The target was profilin from octopus.

Target sequence: MENPLMILQEILMKTQHVQQAAIVDARSNMVKASSIGFTLDYEALANFQFAFKNPMLIRERGLEYNKMLYTVVRAEPDVVYAKLDKRGIVLVKTNTFIVVATYIEGMYPSVCVEAVERLADYLKFKNK

Starting nanobody, numbered sequentially along the chain: QVQLVESGGGLVQAGGSLRLSCAASGRSLSRFDTGWFRQAPGKERESVAAIRRSDGSTHYADSVKGRFTISRDNSKNTVYLQMNSLKPEDTAVYYCAATYGEFTELTEEIDYWGQGTQVTVSS

Modelled complex:
């Protein structure tokens, strides 16, 4: 991936239906790019990895992020969508990356999901 | 963005059959759980049938089990509802629906709706 910040801005942030976003190395949890002010600490990234490995469990327990418990509305080994009232978290894992995006009140969840899926598709077609 | 367009509704006598189609454009239906809802006059919209994207498993409302069959043809980007042994109680506007989230009984989780197609079953 030649310019992860540019790709994040062009595919995700330009929609205006993504509050914050990041591209994370799926193996190391190293953040390759993130929107301004988006902080993903060790605990958040560990929880995301746990969710991908335990989709059935996370569907029942929910996804903890930033000390709040989100209801999981879809969980598969490479996809987790979670909601809390009018905010949400979208996680998509490729072979080499995790794409993270959030949305808040006033944003359309479906536009956010579509943007993340398009970015993940782009990454998959680039090999990884 | 996906657009859903239903077809196949109409007037049919009780005991008859209809096949509804829902053609999707903009994105592949393989990215969605899809289903059919219906709304009779004066009633709330209710789930009729759904098909899961991942394994193609299906779910039906008790009132239509054994009579209705949902299916998906990904090559045509289309979901179908085969309705057999129709009853006057099946009279409703039928809506195609798609969601990025996992299918549940909660209709508020639907991301996209079709315009609806009228099904009228006469005695």
């Amino acid at each position: 991936m030649e310019n992860p910040l540019m790709i994040l801005q062009e595919i995700l942030m330009k929609t205006q239906h993504v509050q914050q976003a990041a591209i994370v190395d799926a193996r190391s949890n190293m953040v390759k790019a993130s929107s301004i002010g988006f902080t993903l600490d060790y605990e958040a990234l560990a929880n995301f990895q746990f969710a991908f490995k335990n989709p059935m469990l996370i569907r029942e327990r929910g996804l903890e992020y930033n000390k709040m418990l989100y209801t999981v509305v879809r969980a598969e080994p490479d996809v987790v969508y979670a909601k809390l009232d009018k905010r949400g978290i979208v996680l998509v894992k490729t072979n080499t990356f995790i794409v993270v995006a959030t949305y808040i009140e006033g944003m359309y969840p479906s536009v956010c999901v579509e943007a993340v899926e398009r970015l993940a598709d782009y990454l998959k077609f680039k090999n990884k | 963005q996906v657009q859903l367009v239903e077809s196949g509704g109409g007037l049919v006598q009780a005991g008859g059959s209809l096949r509804l189609s829902c053609a999707a454009s903009g994105r592949s239906l393989s990215r969605f759980d899809t289903g059919w809802f219906r709304q009779a006059p004066g009633k709330e919209r209710e789930s009729v049938a759904a098909i899961r994207r991942s394994d193609g498993s299906t779910h039906y409302a008790d009132s239509v089990k054994g009579r209705f069959t949902i299916s998906r043809d990904n090559s045509k980007n289309t979901v179908y509802l085969q309705m057999n042994s129709l009853k006057p109680e099946d009279t409703a506007v039928y809506y195609c629906a798609a969601t990025y989230g996992e299918f549940t009984e909660l209709t508020e989780e639907i991301d996209y709706w079709g315009q609806g197609t009228q099904v009228t079953v006469s005695s």

All structures and binding effects described here came from computation, and none was measured.

The first step, E109M, gave a nanobody predicted to bind more loosely. Glu109, in its CDR3 loop, had formed a salt bridge with the target's Lys83. Methionine has similar reach but no charge, so losing that pair was the likely cost, although the variant could not be placed reliably. The starting design remained the parent sequence.

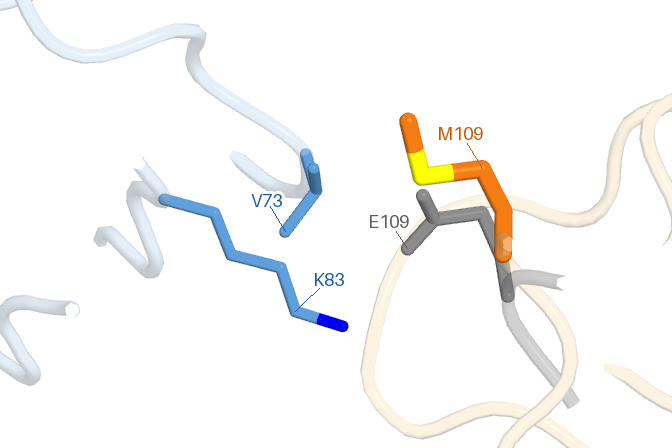
E109M beside target Val73 and Lys83, with the old side chain in gray, the new one in orange and target residues in blue. Throughout, dashed lines are the polar contacts of just the one model drawn; the text goes by what most predictions agree on, which may be fewer bonds.

Next, S54L in CDR2 was combined with D111E and Y112F in CDR3, and predicted binding was judged far worse. Ser54 had only grazed profilin's Glu76, while Asp111 and Tyr112 rested against its Ser110. Phenylalanine lacks the hydroxyl that probably supplied Tyr112's hydrogen bond to target Glu114, but without a dependable model no single mutation could be blamed.

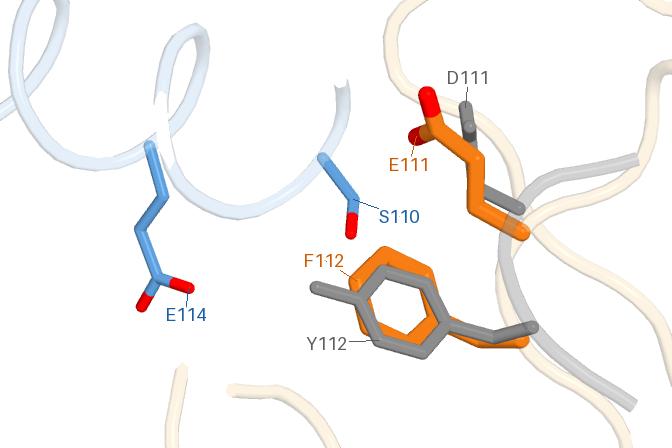
Y112F and D111E near target Ser110 and Glu114.

With L106I in CDR3, modelled recognition of profilin continued essentially unaltered. Neither leucine nor its isomer kept a steady hold on the target, so there was probably little to gain or lose. Leu106 stayed.

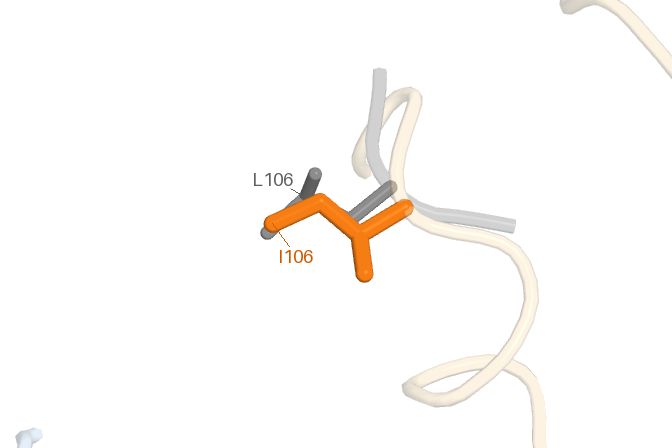
L106I, with no target residue near enough to draw.

Consider Y100F, G101L and Y112H, which together greatly worsened computed binding. Tyr100 of CDR3 had lain against the target's Tyr81 and the helical residues Ser110, Val113, Glu114 and Glu117, with a backbone hydrogen bond to Arg74. The mutations removed its hydroxyl, added bulk next door and shortened the binder's Tyr112. No convincing complex emerged to tell these effects apart.

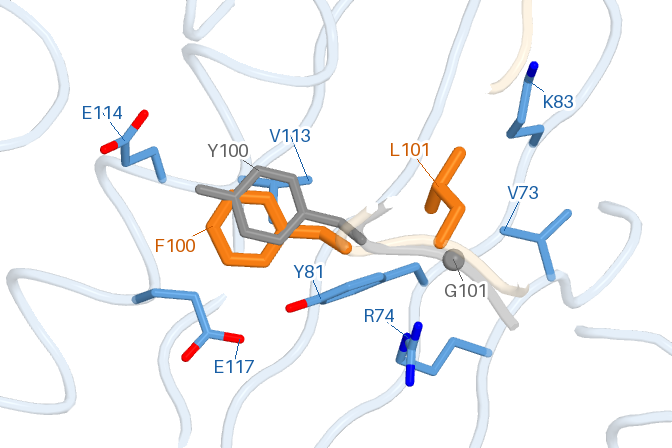
Y100F and G101L among target Val73, Arg74, Tyr81, Val113 and Glu114.

Predicted binding by the R27P, Y100E and D111E variant trailed far behind that of the parent sequence, and its placement was uncertain. Arg27 in CDR1 had made salt bridges with target Glu117 and Asp121, which proline cannot do. Glutamate at binder position 100 would also bring negative charge toward that acidic helix, plausibly compounding the loss.

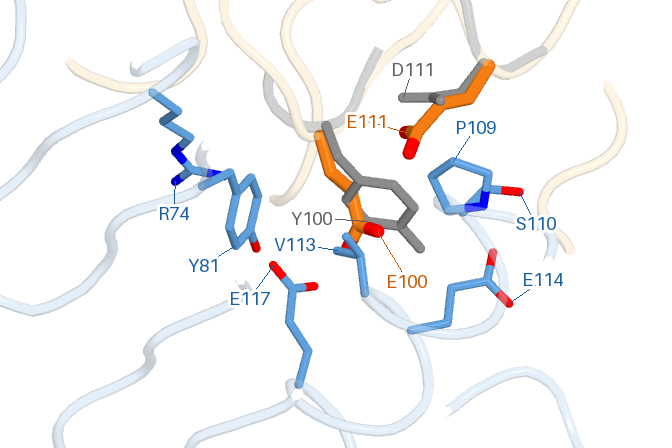
Y100E and D111E overlaid on the parent's pose, near target Tyr81, Ser110, Glu114 and Glu117.

A nanobody carrying R31E, Y100F and E102W was predicted to bind much more loosely, with no settled orientation. Arg31 in CDR1 had paired with target Glu117 and Asp121, and Glu102 in CDR3 with target Arg59. Reversing one charge and erasing the other probably undermined both patches, on top of any cost from Y100F.

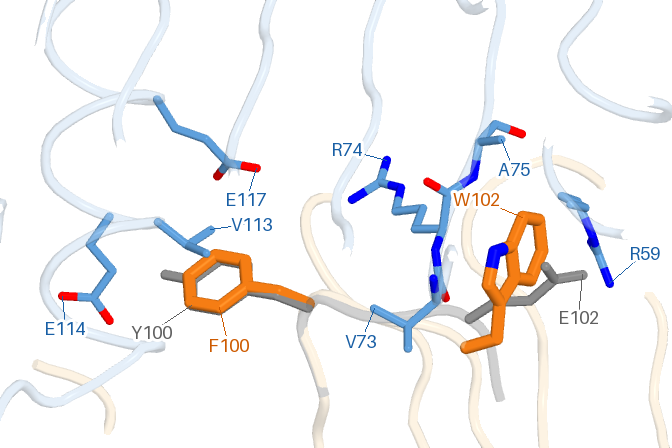
Y100F and E102W overlaid on the parent's pose, near target Arg59, Val73, Arg74 and Glu117.

R31Y was then assessed alone, and its computed binding was far worse. Tyrosine can donate a hydrogen bond, but it cannot replace arginine's salt bridges to profilin's Glu117 and Asp121. Although the new contacts could not be trusted, this single change suggested that the positive charge mattered greatly.

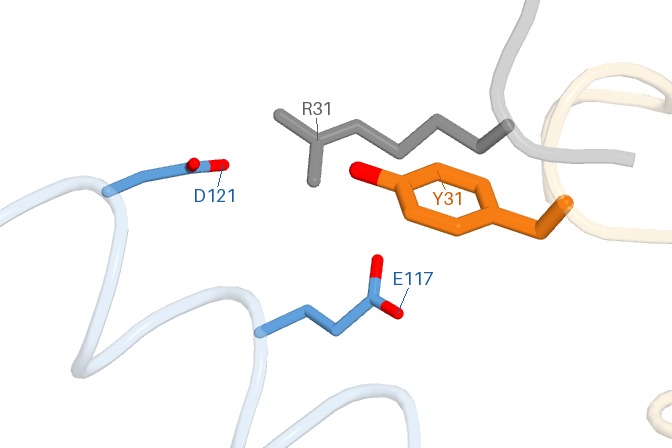
R31Y beside target Glu117 and Asp121.

When Y100K, G101Y and Y112H were made, predicted recognition deteriorated sharply. Lysine might seem suited to an acidic helix, but it lacks the broad ring that Tyr100 had laid against target Tyr81 and Val113. That explanation stayed tentative, since the other mutations could have contributed and the complex was poorly defined.

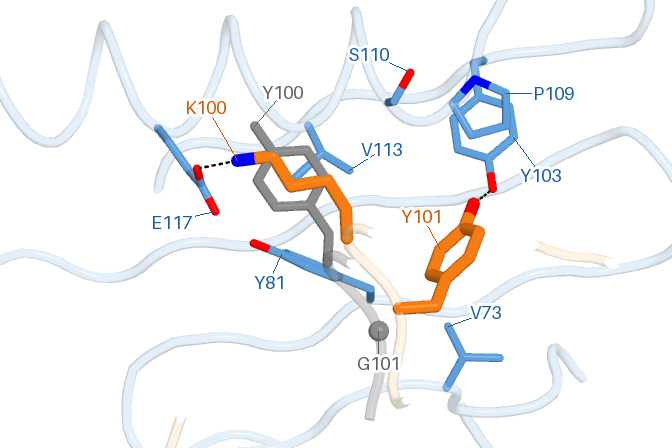
Y100K and G101Y among target Val73, Tyr81, Pro109, Val113 and Glu117.

Taken by itself, Y100F worsened modelled binding. The ring that had met profilin's Tyr81 and helix was preserved, yet the variant found no reliable fit. The missing hydroxyl presumably suited the polar surroundings of target Glu114 and Glu117.

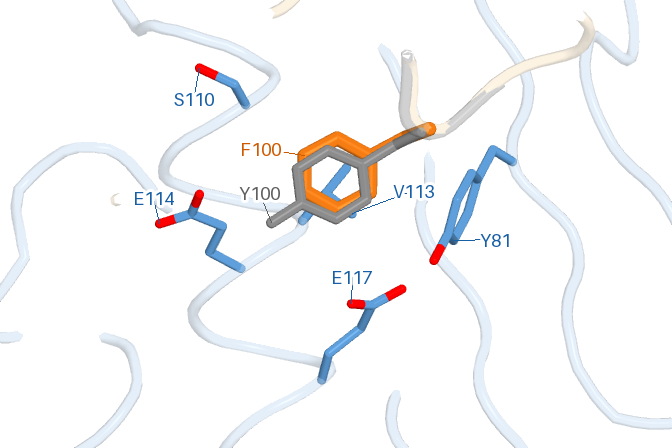
Y100F with target Tyr81, Ser110, Val113, Glu114 and Glu117.

Computed binding with R27K, Y100D and D111N fell far short of the parent sequence, leaving no trustworthy structure. Lysine kept the charge of binder Arg27, and asparagine kept the shape of Asp111 beside target Ser110. Replacing the well-packed Tyr100 with a small acid was the most drastic change, though this step did not isolate it.

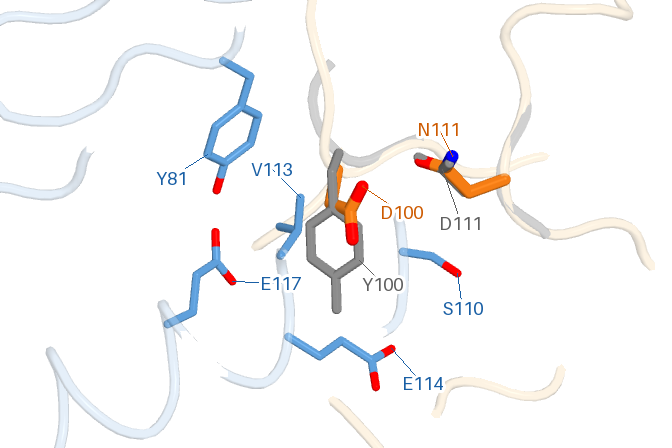
Y100D and D111N overlaid on the parent's pose, near target Tyr81, Ser110, Glu114 and Glu117.

With Y100D alone, the nanobody was again expected to bind much more loosely, so this mutation sufficed for a large loss. Its contacts were unresolved, but aspartate probably gave up the aromatic packing while being repelled by target Glu114 and Glu117.

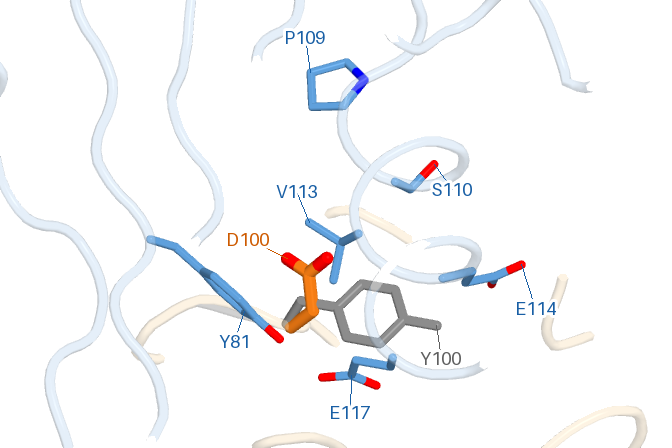
Y100D overlaid on the parent's pose, near target Tyr81, Val113, Glu114 and Glu117.

F103W in CDR3 was compared with the parent sequence, and its predicted binding was judged better. Neither ring touched profilin consistently, but the neighbouring Glu102 now packed against target Arg74. The larger ring may have adjusted the loop, as direct contacts did not explain the gain. Trp103 was carried into the new parent sequence.

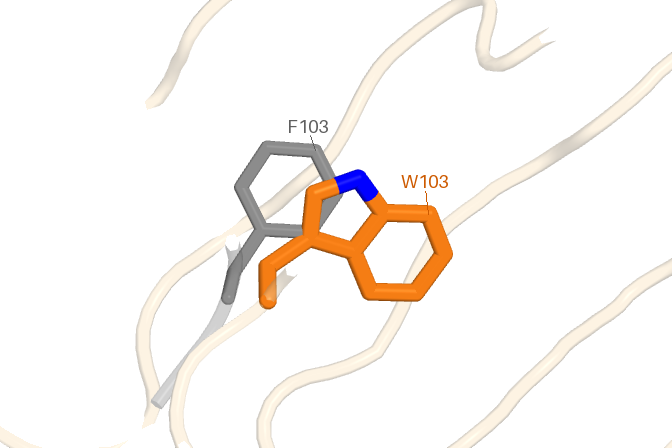
F103W, with no target residue close enough to show.

Once D111S was made on that background, modelled recognition deteriorated severely and the binder could no longer be placed with confidence. Its Asp111 had only brushed target Ser110 in this parent, too slight a contact to account for the loss.

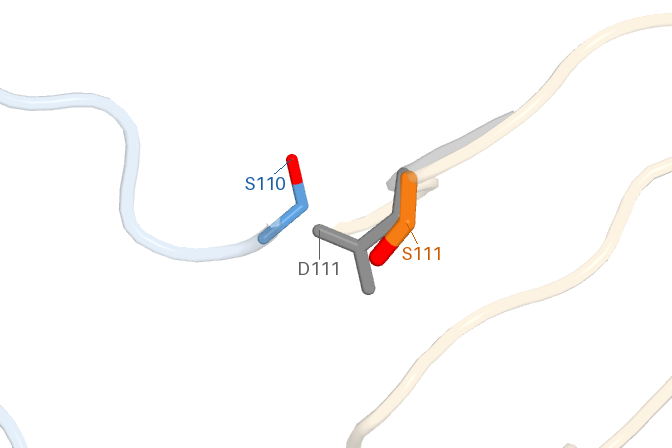
D111S overlaid on the parent's pose, beside target Ser110.

The combination of R27H, Y100W and E102Y worsened predicted binding greatly. His27 still touched target Glu114 but lost arginine's salt bridges to Glu114, Glu117 and Asp121. Trp100 retained much of the tyrosine's packing. Tyr102 kept the main-chain hydrogen bond to target Val73, added a bond to the backbone of Ala75, and leaned on Arg59 instead of pairing with its charge. The new contacts apparently could not repay the lost salt bridges.

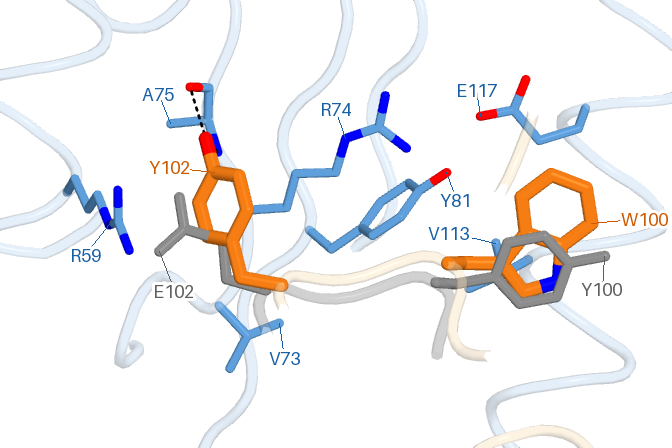
Y100W and E102Y among target Arg59, Val73, Arg74, Ala75 and Tyr81.

Predicted binding by the F32L, G101F and E109D variant surpassed that of the parent sequence. Where Gly101 had scarcely reached profilin, Phe101 nestled against its Val73, Tyr81, Lys83, Pro109 and Val113 and made a backbone hydrogen bond to Arg74. Filling this largely nonpolar patch plausibly outweighed two losses: the shorter Asp109 no longer paired with target Lys83, and Arg27 stopped packing against target Glu114. Position 32 in CDR1 had no lasting contact before or after. All three mutations were kept, their individual contributions unknown.

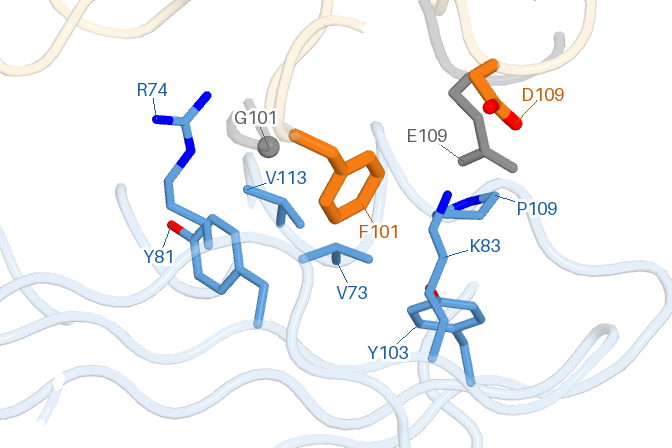
G101F and E109D among target Val73, Tyr81, Lys83, Pro109 and Val113.

Adding Y112R gave a nanobody predicted to bind more loosely. Tyr112's hydrogen bond to target Glu114 disappeared, and arginine found no stable partner despite its complementary charge. Binder Phe101 also lost its packing against target Lys83. Geometry seemed to matter more than charge here, and the tyrosine was retained.

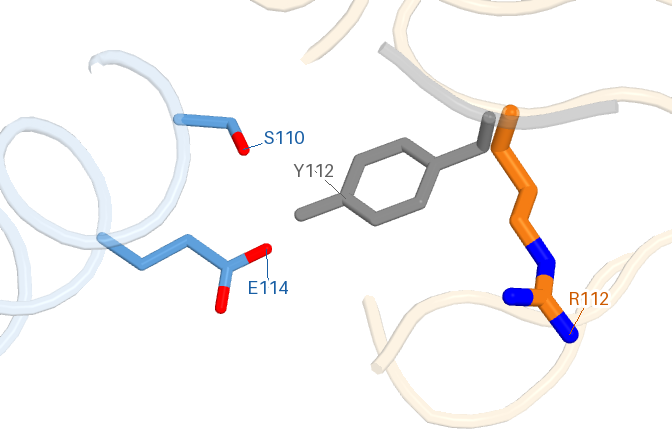
Y112R near target Ser110 and Glu114.

F101Q was weighed against the same parent sequence, and its computed binding was better. Gln101 gave up most of the ring's packing but kept the contact with target Val73 and the backbone hydrogen bond to Arg74, and it gained a hydrogen bond to Lys83. An amide that could engage the lysine apparently suited this site better than a larger hydrophobic surface, and it was kept.

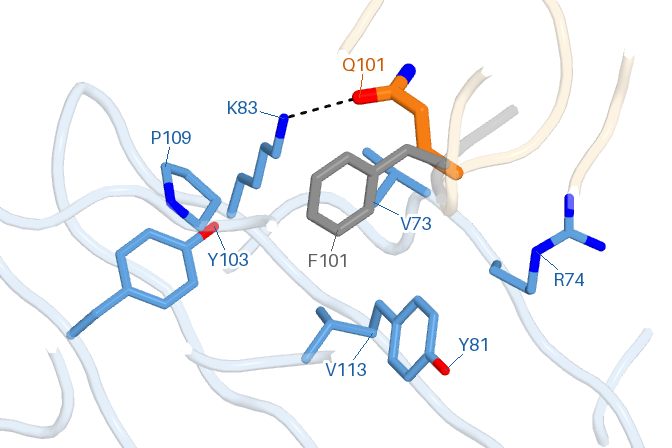
F101Q among target Val73, Arg74, Tyr81 and Lys83.

The best design thus carried F32L, G101Q, F103W and E109D. Its interface was modelled with confidence, and it was predicted to bind far better than the starting nanobody.

Final sequence: QVQLVESGGGLVQAGGSLRLSCAASGRSLSRLDTGWFRQAPGKERESVAAIRRSDGSTHYADSVKGRFTISRDNSKNTVYLQMNSLKPEDTAVYYCAATYQEWTELTEDIDYWGQGTQVTVSS

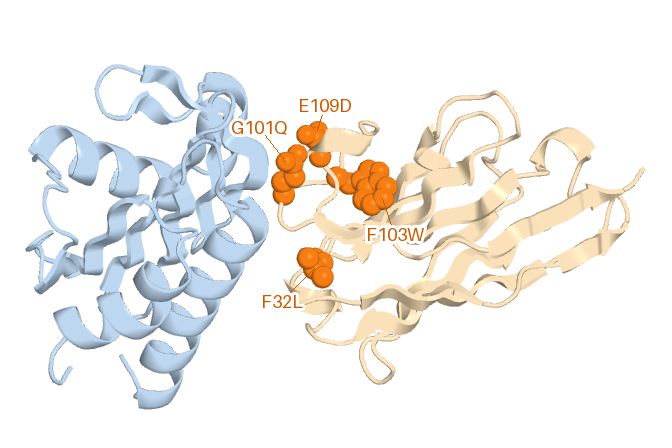
The final complex, with profilin in pale blue, the nanobody in pale orange and side chains that differ from the start as orange spheres.

Overall, the predictions favored a binder that met profilin's acidic helix with positive charge: Arg31 against target Glu117 and Asp121, supported by Arg27, which was never changed alone. At the centre they favored Tyr100, whose ring spanned target Tyr81 and the helix and which hydrogen-bonded to Glu114 in the final model. Along the target's strands, they preferred glutamine to phenylalanine at binder position 101, facing Lys83, and retained an acidic Glu102 that paired with target Arg59 and bonded to the backbone of Val73. The final model also showed salt bridges from binder Asp33 to target Arg74 and from binder Arg53 to target Glu76 and Glu117, though neither position was tested.

Around that core, the predictions favored Tyr112 as a hydrogen-bond partner for target Glu114, along with binder Asp111 and Trp103, whose value direct contacts did not explain. They argued against placing an acid at position 100 or even removing its hydroxyl, against exchanging the main salt bridges for aromatic bulk, and against assuming that a residue with little contact was free to change.